# Tuning a nanobody against KaiB, one replacement at a time

The target is the circadian clock protein KaiB from Longimicrobium: MHDSSGAAAPLRLRLYISGNAPNSLSAIRNLRVIAGEHLSGPYEIEVVDVVTDGVRAVHDRILVTPTLLLVDHPHVRVLGNLSDTARVLATILPHDQPHARS

The starting binder is a nanobody: DVQLVESGGGLVQPGGSLRLSCAASGFTSGRNDIGWFRQAPGKEREFIGAIMSGRNGKFYAISEKGRFTISRDNSKNTLYLQMNSLRPEDTAVYYCAKLSVDEFMDPGSYDYWGQGTLVTVSS

Computed backbone of the complex, before any changes:
């Protein structure tokens, strides 16, 4: 049942990409589809291009792109183009905070 | 017909704030994904962020510590771009646009554009 008093903080994700590389474009597309179809709570996704912002990539210790990480748990990551929906969900869904699922 | 009209631009001093509006009309449903872009003089259009109409999802390009925030007022069919801590390099024409395909960071994925609203950050 809907909880009218408590808004969950959004699930915050960061996707590191490398310009227009094919796997980077695939990851963007796949993440939009996965989030839109499977996340029930609010979410915010920040897309960071390591070509233009290498400092952020070094700070987060990004070794390969694309890489998806959870901002609040940055050791929780998925590497690659995110084509395996089940693997992506297994990694991020435990951190989704939906209100309407109950 | 789909129409998008940006407003709220103007001259603002560095460190100031400005809220831009994107009035959308002509849509037949509430499933309208809208993105914000900007174009500084001599540069390409730059993706700022987008809001997905069917979910509570927001996508942002890199922004410095959340200076820009996108929100939506469904009752007015209006999207907002709140800009804080403005800097001279934020001077640009700001556009809203309707997404037609999944690559939301690519301007080529948007099939309807507003005319733009100019933001000038200058002392």
């Amino acid at each position: 049942m809907h909880d009218s008093s408590g808004a969950a903080a959004p699930l915050r994700l960061r996707l590191y990409i490398s310009g227009n590389a094919p796997n980077s474009l695939s990851a963007i597309r796949n993440l939009r589809v996965i989030a839109g179809e499977h996340l029930s709570g609010p979410y915010e996704i920040e897309v960071v291009d390591v070509v233009t912002d290498g400092v952020r990539a070094v700070h987060d210790r990004i070794l390969v792109t694309p890489t998806l990480l959870l901002v609040d748990h940055p050791h929780v990551r998925v590497l690659g183009n995110l084509s395996d929906t089940a693997r992506v969900l297994a990694t991020i869904l435990p951190h989704d905070q939906p209100h309407a699922r109950s | 017909d789909v129409q998008l009209v940006e407003s709220g631009g103007g001259l603002v001093q560095p460190g100031g704030s400005l809220r831009l509006s994107c009035a959308a009309s002509g849509f037949t449903s509430g499933r309208n994904d809208i993105g914000w872009f900007r174009q500084a003089p001599g540069k390409e259009r730059e993706f700022i962020g987008a809001i997905m109409s069917g979910r509570n999802g927001k996508f942002y390009a890199i922004s410095e510590k959340g200076r820009f925030t996108i929100s939506r007022d469904n009752s007015k069919n209006t999207l907002y771009l709140q800009m804080n801590s403005l800097r001279p390099e934020d001077t640009a024409v700001y556009y809203c646009a309707k997404l037609s395909v999944d690559e939301f960071m690519d301007p080529g994925s948007y099939d309807y554009w507003g005319q733009g609203t100019l933001v000038t950050v200058s002392s």

The site spans a KaiB helix carrying Ile28, Arg29 and Arg32, a loop, and a strand running from Tyr43 to Val48. The nanobody's CDR2 and adjoining framework form backbone hydrogen bonds with the strand, while CDR3 lies against the helix. Numbering is sequential along each chain and follows no antibody scheme.

All structures and outcomes here come from computation, and none has been measured. Each trial makes a replacement in the baseline, meaning the best nanobody so far, and is judged against it.

## Trial 1: p.Phe104Glu

What does a negative charge do at this CDR3 position?

Prediction: p.Phe104Glu is expected to hurt. Phe104 rests against KaiB's Ile28, Arg32 and Val47, whereas the variant cannot be placed reliably. The partly hydrophobic surroundings may disfavor a carboxylate, despite the nearby arginine.

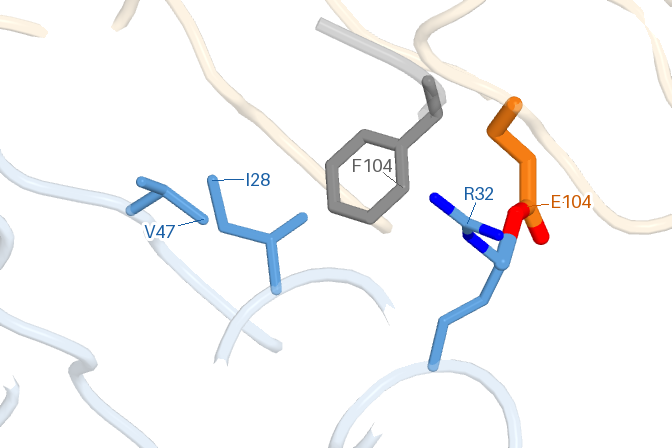
The p.Phe104Glu site, with the old side chain gray, the new one orange, and KaiB's Ile28, Arg32 and Val47 blue. These views use one predicted model apiece and draw its polar contacts as dashes; the text follows the consensus of the predictions, so the two can differ.

## Trial 2: p.Phe59Ile

How does a branched side chain compare with a ring in CDR2?

Prediction: p.Phe59Ile ranks about the same, so the baseline stays. Phe59 touches KaiB's Arg32, Tyr43 and Ile45. Isoleucine keeps only the Ile45 contact, while the binder's Asp102 settles against the target's Arg32. A smaller hydrophobic group seems sufficient.

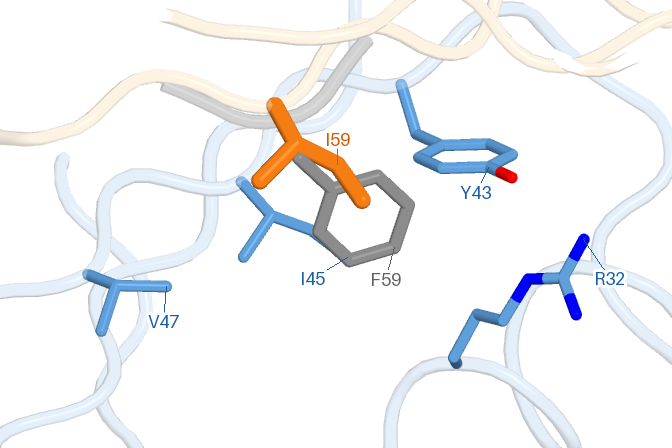
The p.Phe59Ile site with KaiB's Arg32, Tyr43, Ile45 and Val47.

## Trial 3: p.Phe104Asp

How does a shorter acid fare at position 104?

Prediction: p.Phe104Asp ranks far worse. No dependable complex emerges once the ring against KaiB's Ile28, Arg32 and Val47 is gone. Aspartate has even less nonpolar surface than glutamate, which may explain the larger penalty.

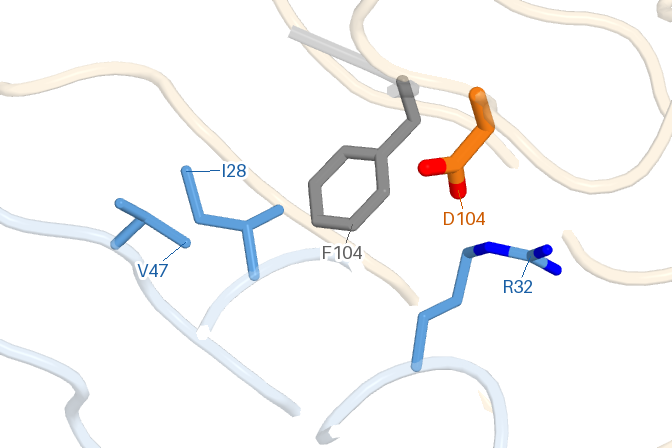
The p.Phe104Asp site with KaiB's Ile28, Arg32 and Val47.

## Trial 4: p.Leu99Tyr

What happens with a larger residue near the start of CDR3?

Prediction: p.Leu99Tyr is predicted to weaken binding. Leu99 only grazes KaiB's Arg32. Tyrosine might crowd the binder's loop, but the variant's placement is too uncertain to tell.

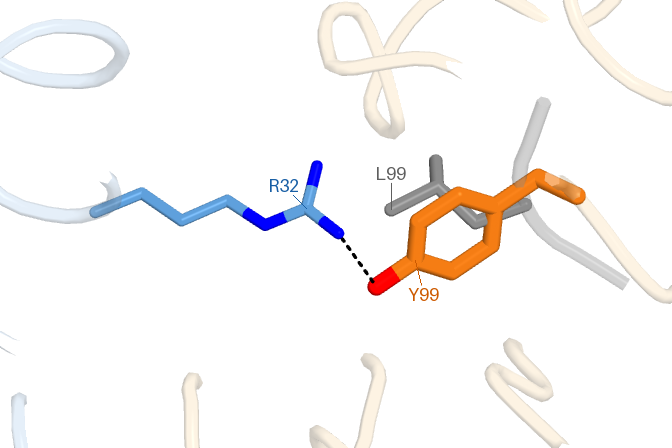
The p.Leu99Tyr site with KaiB's Arg32.

## Trial 5: p.Asp102Glu

Does the length of this acid matter?

Prediction: p.Asp102Glu leaves the modelled interaction essentially unchanged and is not kept. Asp102 leans on KaiB's Arg29 and forms a salt bridge with its Arg32. Glutamate merely brushes those residues and the neighboring Val33, and the binder's Ile62 loses contact with the target's Arg56. The salt bridge therefore looks dispensable.

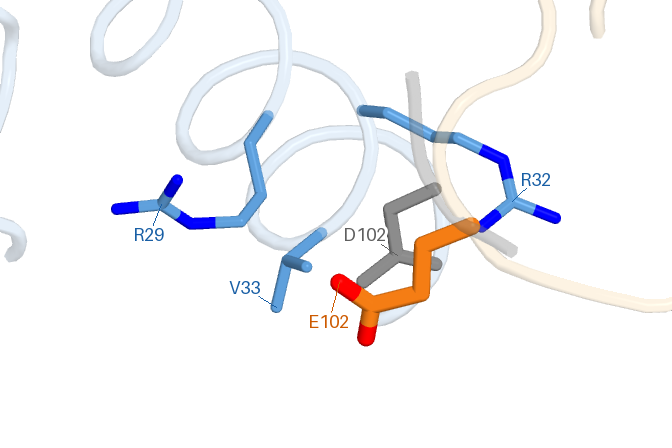
The p.Asp102Glu site with KaiB's Arg29, Arg32 and Val33.

## Trial 6: p.Met52Tyr

What if a flexible CDR2 side chain becomes aromatic?

Prediction: With p.Met52Tyr, the modelled interaction gets weaker. Met52 lies against KaiB's Arg32, and the variant has no trustworthy bound arrangement. Methionine may bend around the arginine in a way a rigid ring cannot.

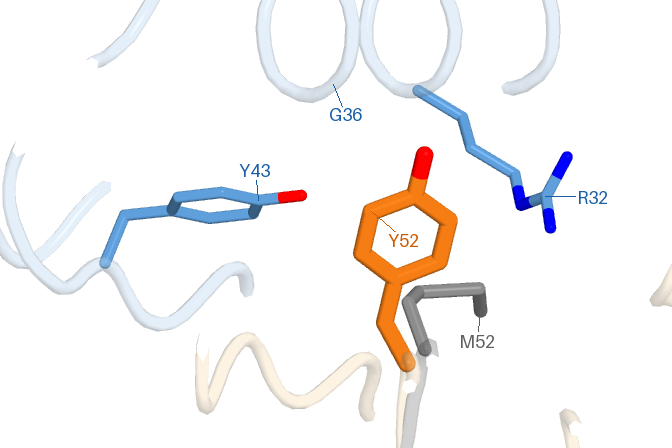
The p.Met52Tyr site with KaiB's Arg32, Gly36 and Tyr43.

## Trial 7: p.Gly57Arg

What comes of adding a long side chain at position 57?

Prediction: p.Gly57Arg ranks worse. Gly57 makes glancing contact with KaiB's Tyr43, and the arginine variant's position is unresolved. Glycine may provide the room or backbone shape its neighbors need to pair with the target strand.

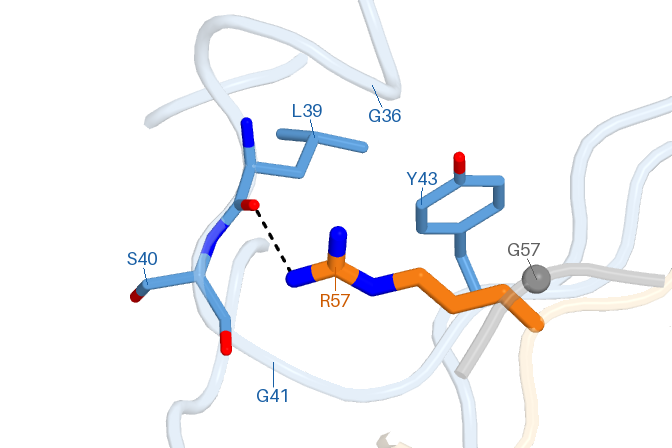
The p.Gly57Arg site with KaiB's Gly36, Leu39, Ser40, Gly41 and Tyr43.

## Trial 8: p.Phe104Ile

How does a smaller hydrophobic residue fare at position 104?

Prediction: p.Phe104Ile is predicted to strengthen binding greatly and becomes the baseline. Isoleucine stays against KaiB's Arg32 but gives up the ring's contacts with Ile28 and Val47. Elsewhere, the binder's Lys58 meets the target's Glu44, and its Phe59 leaves the target's Tyr43. Taken with the acidic variants, this suggests that a compact nonpolar group fits best, although the contacts do not explain so large a gain.

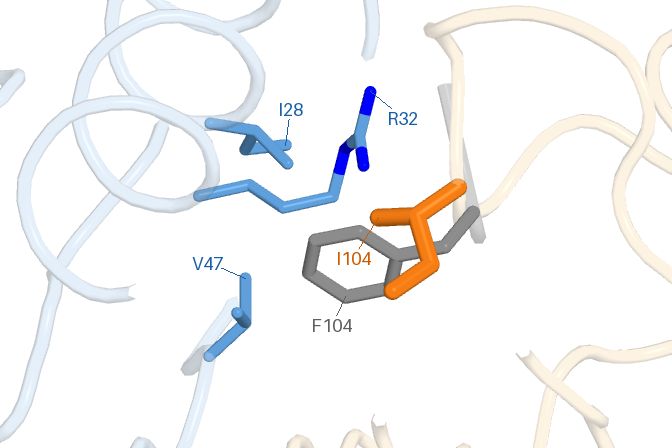
The p.Phe104Ile site with KaiB's Ile28, Arg32 and Val47.

## Trial 9: p.Leu99Ile

What does moving a side-chain branch do?

Prediction: p.Leu99Ile is expected to hurt. Isoleucine presses on KaiB's Arg32 more fully than leucine does, so contact alone cannot account for the result. Since tyrosine also ranks worse, leucine's shape may suit the binder's own loop.

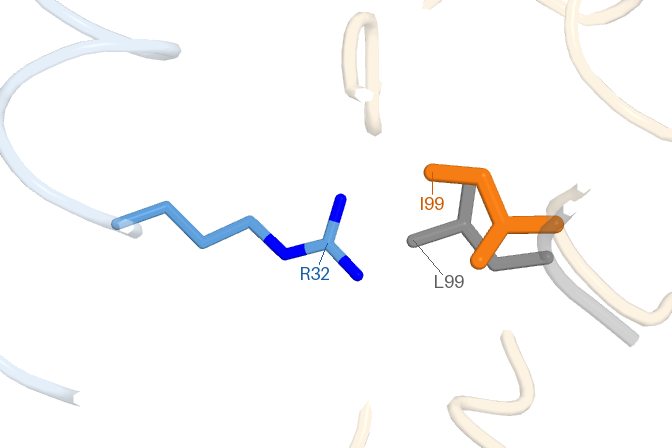
The p.Leu99Ile site with KaiB's Arg32.

## Trial 10: p.Arg55Tyr

How does tyrosine compare with arginine beside the target's loop?

Prediction: The modelled interaction gets weaker with p.Arg55Tyr. In the baseline, Arg55 hydrogen-bonds to the backbone of KaiB's Leu39, whereas tyrosine just skims KaiB's Pro42. The binder's Met52 also loses the target's Arg32, though its Phe59 regains the target's Tyr43. Arginine's reach and hydrogen-bond donors probably suit this loop.

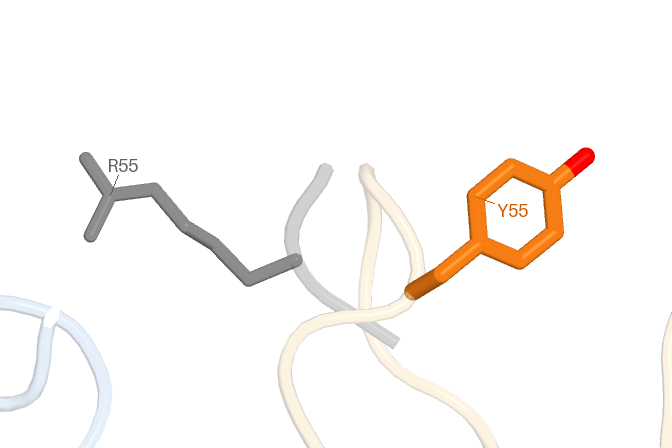
The p.Arg55Tyr site, with the old binder laid onto the new pose and no KaiB residue close enough to draw.

## Trial 11: p.Phe59Asp

What does an acid do at position 59?

Prediction: p.Phe59Asp is predicted to weaken binding sharply. The baseline's ring sits against KaiB's Arg32 and Ile45, and the variant yields no reliable complex. Burying a charge beside that isoleucine is probably costly.

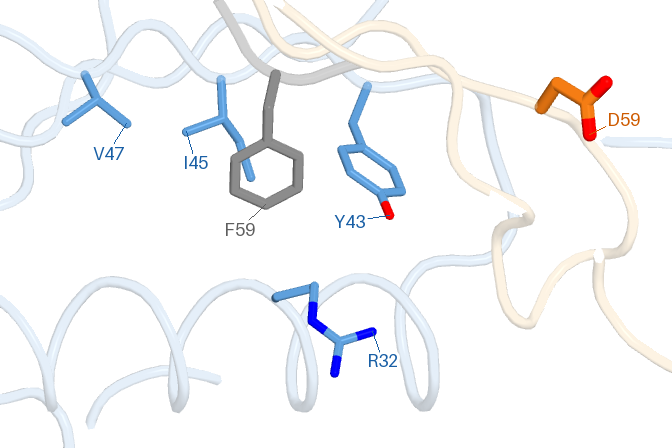
The p.Phe59Asp variant laid onto the earlier design's pose, with KaiB's Arg32, Tyr43, Ile45 and Val47.

## Trial 12: p.Glu103Tyr

What if this CDR3 acid becomes a neutral ring?

Prediction: p.Glu103Tyr ranks worse. A salt bridge to KaiB's Arg29 gives way to faint contact with its Leu25, suggesting that charge pairing matters more here than bulk.

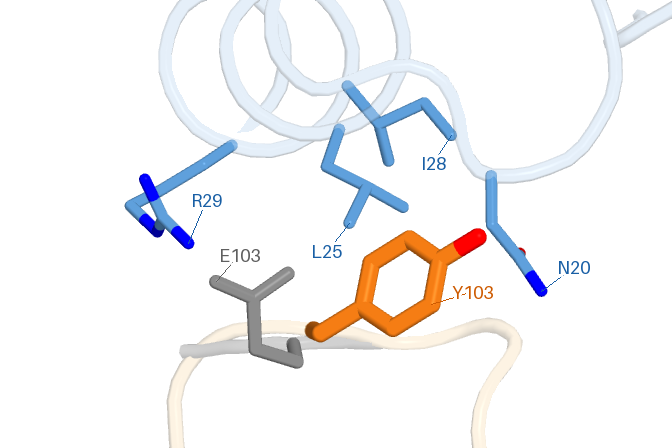
The p.Glu103Tyr site with KaiB's Asn20, Leu25, Ile28 and Arg29.

## Trial 13: p.Lys58Met

What happens when a strand-pairing residue becomes uncharged?

Prediction: p.Lys58Met is expected to hurt badly. The backbone hydrogen bonds to KaiB's Tyr43 and Ile45 survive, and the binder's Phe59 gains contact with the target's Val47. However, lysine's contact with KaiB's Glu44 disappears. A positive charge beside that acid is plausibly what methionine lacks.

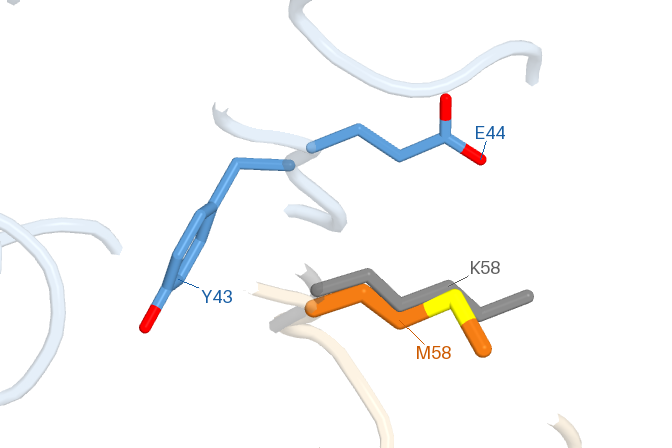
The p.Lys58Met site with KaiB's Tyr43 and Glu44.

## Trial 14: p.Met105Glu

How does an acid compare with a methionine of similar length?

Prediction: With p.Met105Glu, the modelled interaction gets much weaker. In the baseline, Met105 covers KaiB's Ile28 and Val47, while the variant cannot be positioned with confidence. This hydrophobic patch likely offers a carboxylate nothing in return for shedding water.

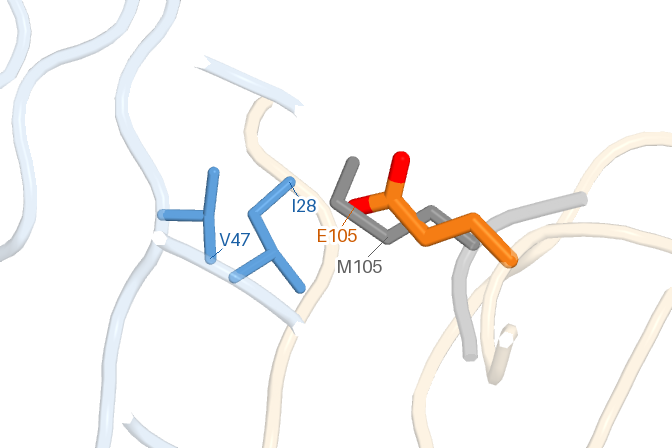
The p.Met105Glu site with KaiB's Ile28 and Val47.

## Trial 15: p.Val101Gly

What does removing a CDR3 side chain do?

Prediction: p.Val101Gly is expected to help and joins the baseline. Valine and glycine both make only marginal contact with KaiB's Arg32, which leaves the gain unexplained. Glycine may let the loop adopt a more comfortable shape.

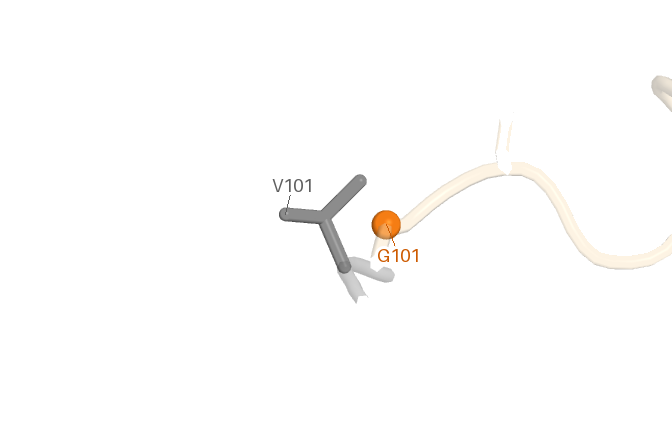
The p.Val101Gly site, with no KaiB residue close enough to draw.

## Trial 16: p.Gly54Lys

What comes of adding a long side chain at position 54?

Prediction: p.Gly54Lys ranks better and is carried forward. Gly54 has no lasting contact with the target, but lysine reaches KaiB's Gly36. The binder's Arg55 trades its hydrogen bond to that glycine's backbone for contacts with the target's Ser40, Gly41 and Tyr43. A backbone hydrogen bond between the binder's Asp102 and KaiB's Arg32 also goes. Broader coverage of the target's loop may outweigh these losses.

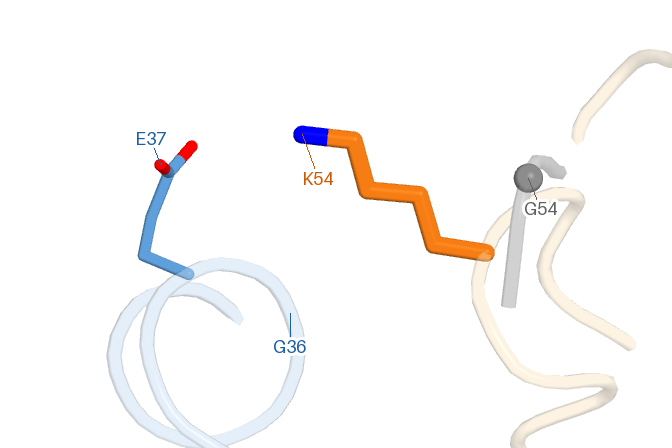
The p.Gly54Lys site with KaiB's Gly36 and Glu37.

## Trial 17: p.Phe59His

How does a polar ring fare at position 59?

Prediction: p.Phe59His ranks far worse. Histidine keeps the contacts with KaiB's Arg32 and Ile45 and adds its Tyr43, while the binder's Asp102 recovers the backbone hydrogen bond with that arginine. These contacts do not explain the drop. Because isoleucine is tolerated and aspartate is not, hydrophobicity seems more important than having a ring.

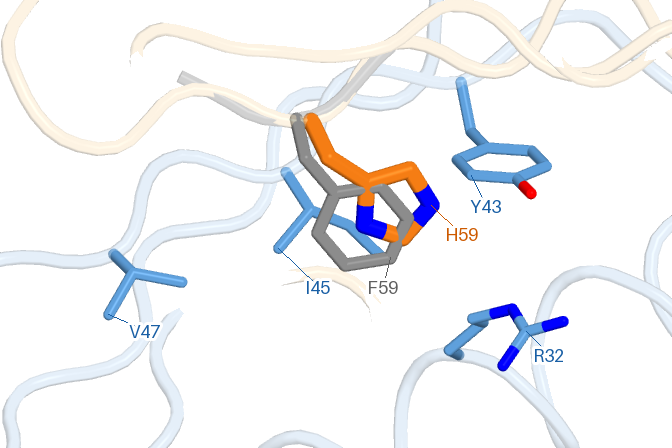
The p.Phe59His site with KaiB's Arg32, Tyr43, Ile45 and Val47.

## The final design: p.Gly54Lys/p.Val101Gly/p.Phe104Ile

The best design of the series ranks far better than the start, and its interface is predicted with confidence.

Its sequence is: DVQLVESGGGLVQPGGSLRLSCAASGFTSGRNDIGWFRQAPGKEREFIGAIMSKRNGKFYAISEKGRFTISRDNSKNTLYLQMNSLRPEDTAVYYCAKLSGDEIMDPGSYDYWGQGTLVTVSS

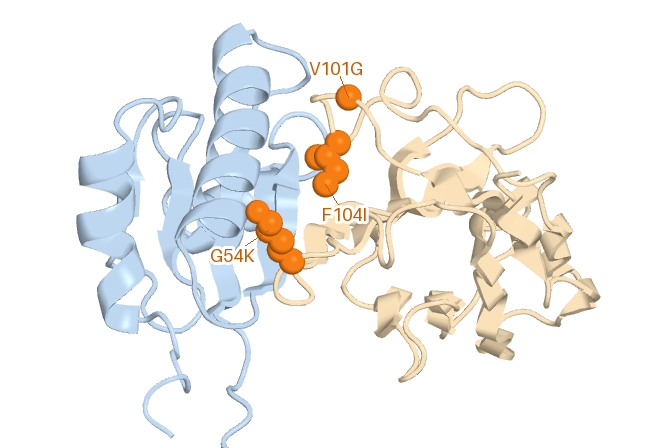
The whole final complex, with KaiB pale blue, the nanobody pale orange, and the side chains that differ from the start as orange spheres.

## What KaiB wants from a binder

Along the target's strand, the predictions favor backbone pairing through the binder's Lys58, Tyr60 and Ile62. They prefer lysine at position 58, beside KaiB's Glu44, and a hydrophobic residue at 59, against its Ile45. Near the target's loop, they favor the long, basic side chains of the binder's Lys54 and Arg55.

On the helix, the favored design pairs its Asp33 with KaiB's Arg32 and its Glu103 with KaiB's Arg29, while its flexible Met52 lies against the former arginine. Nonpolar residues rank best at binder positions 104 and 105, namely a compact isoleucine and a methionine that reaches KaiB's Val47. Glycine is preferred at binder positions 57 and 101, and leucine at 99.

The predictions argue against acids at binder positions 59, 104 and 105, histidine at 59, methionine at 58, and tyrosine at 52, 55, 99 or 103. Although the site presents several arginines, negative charge appears useful where it can pair with one and costly where it displaces hydrophobic contact.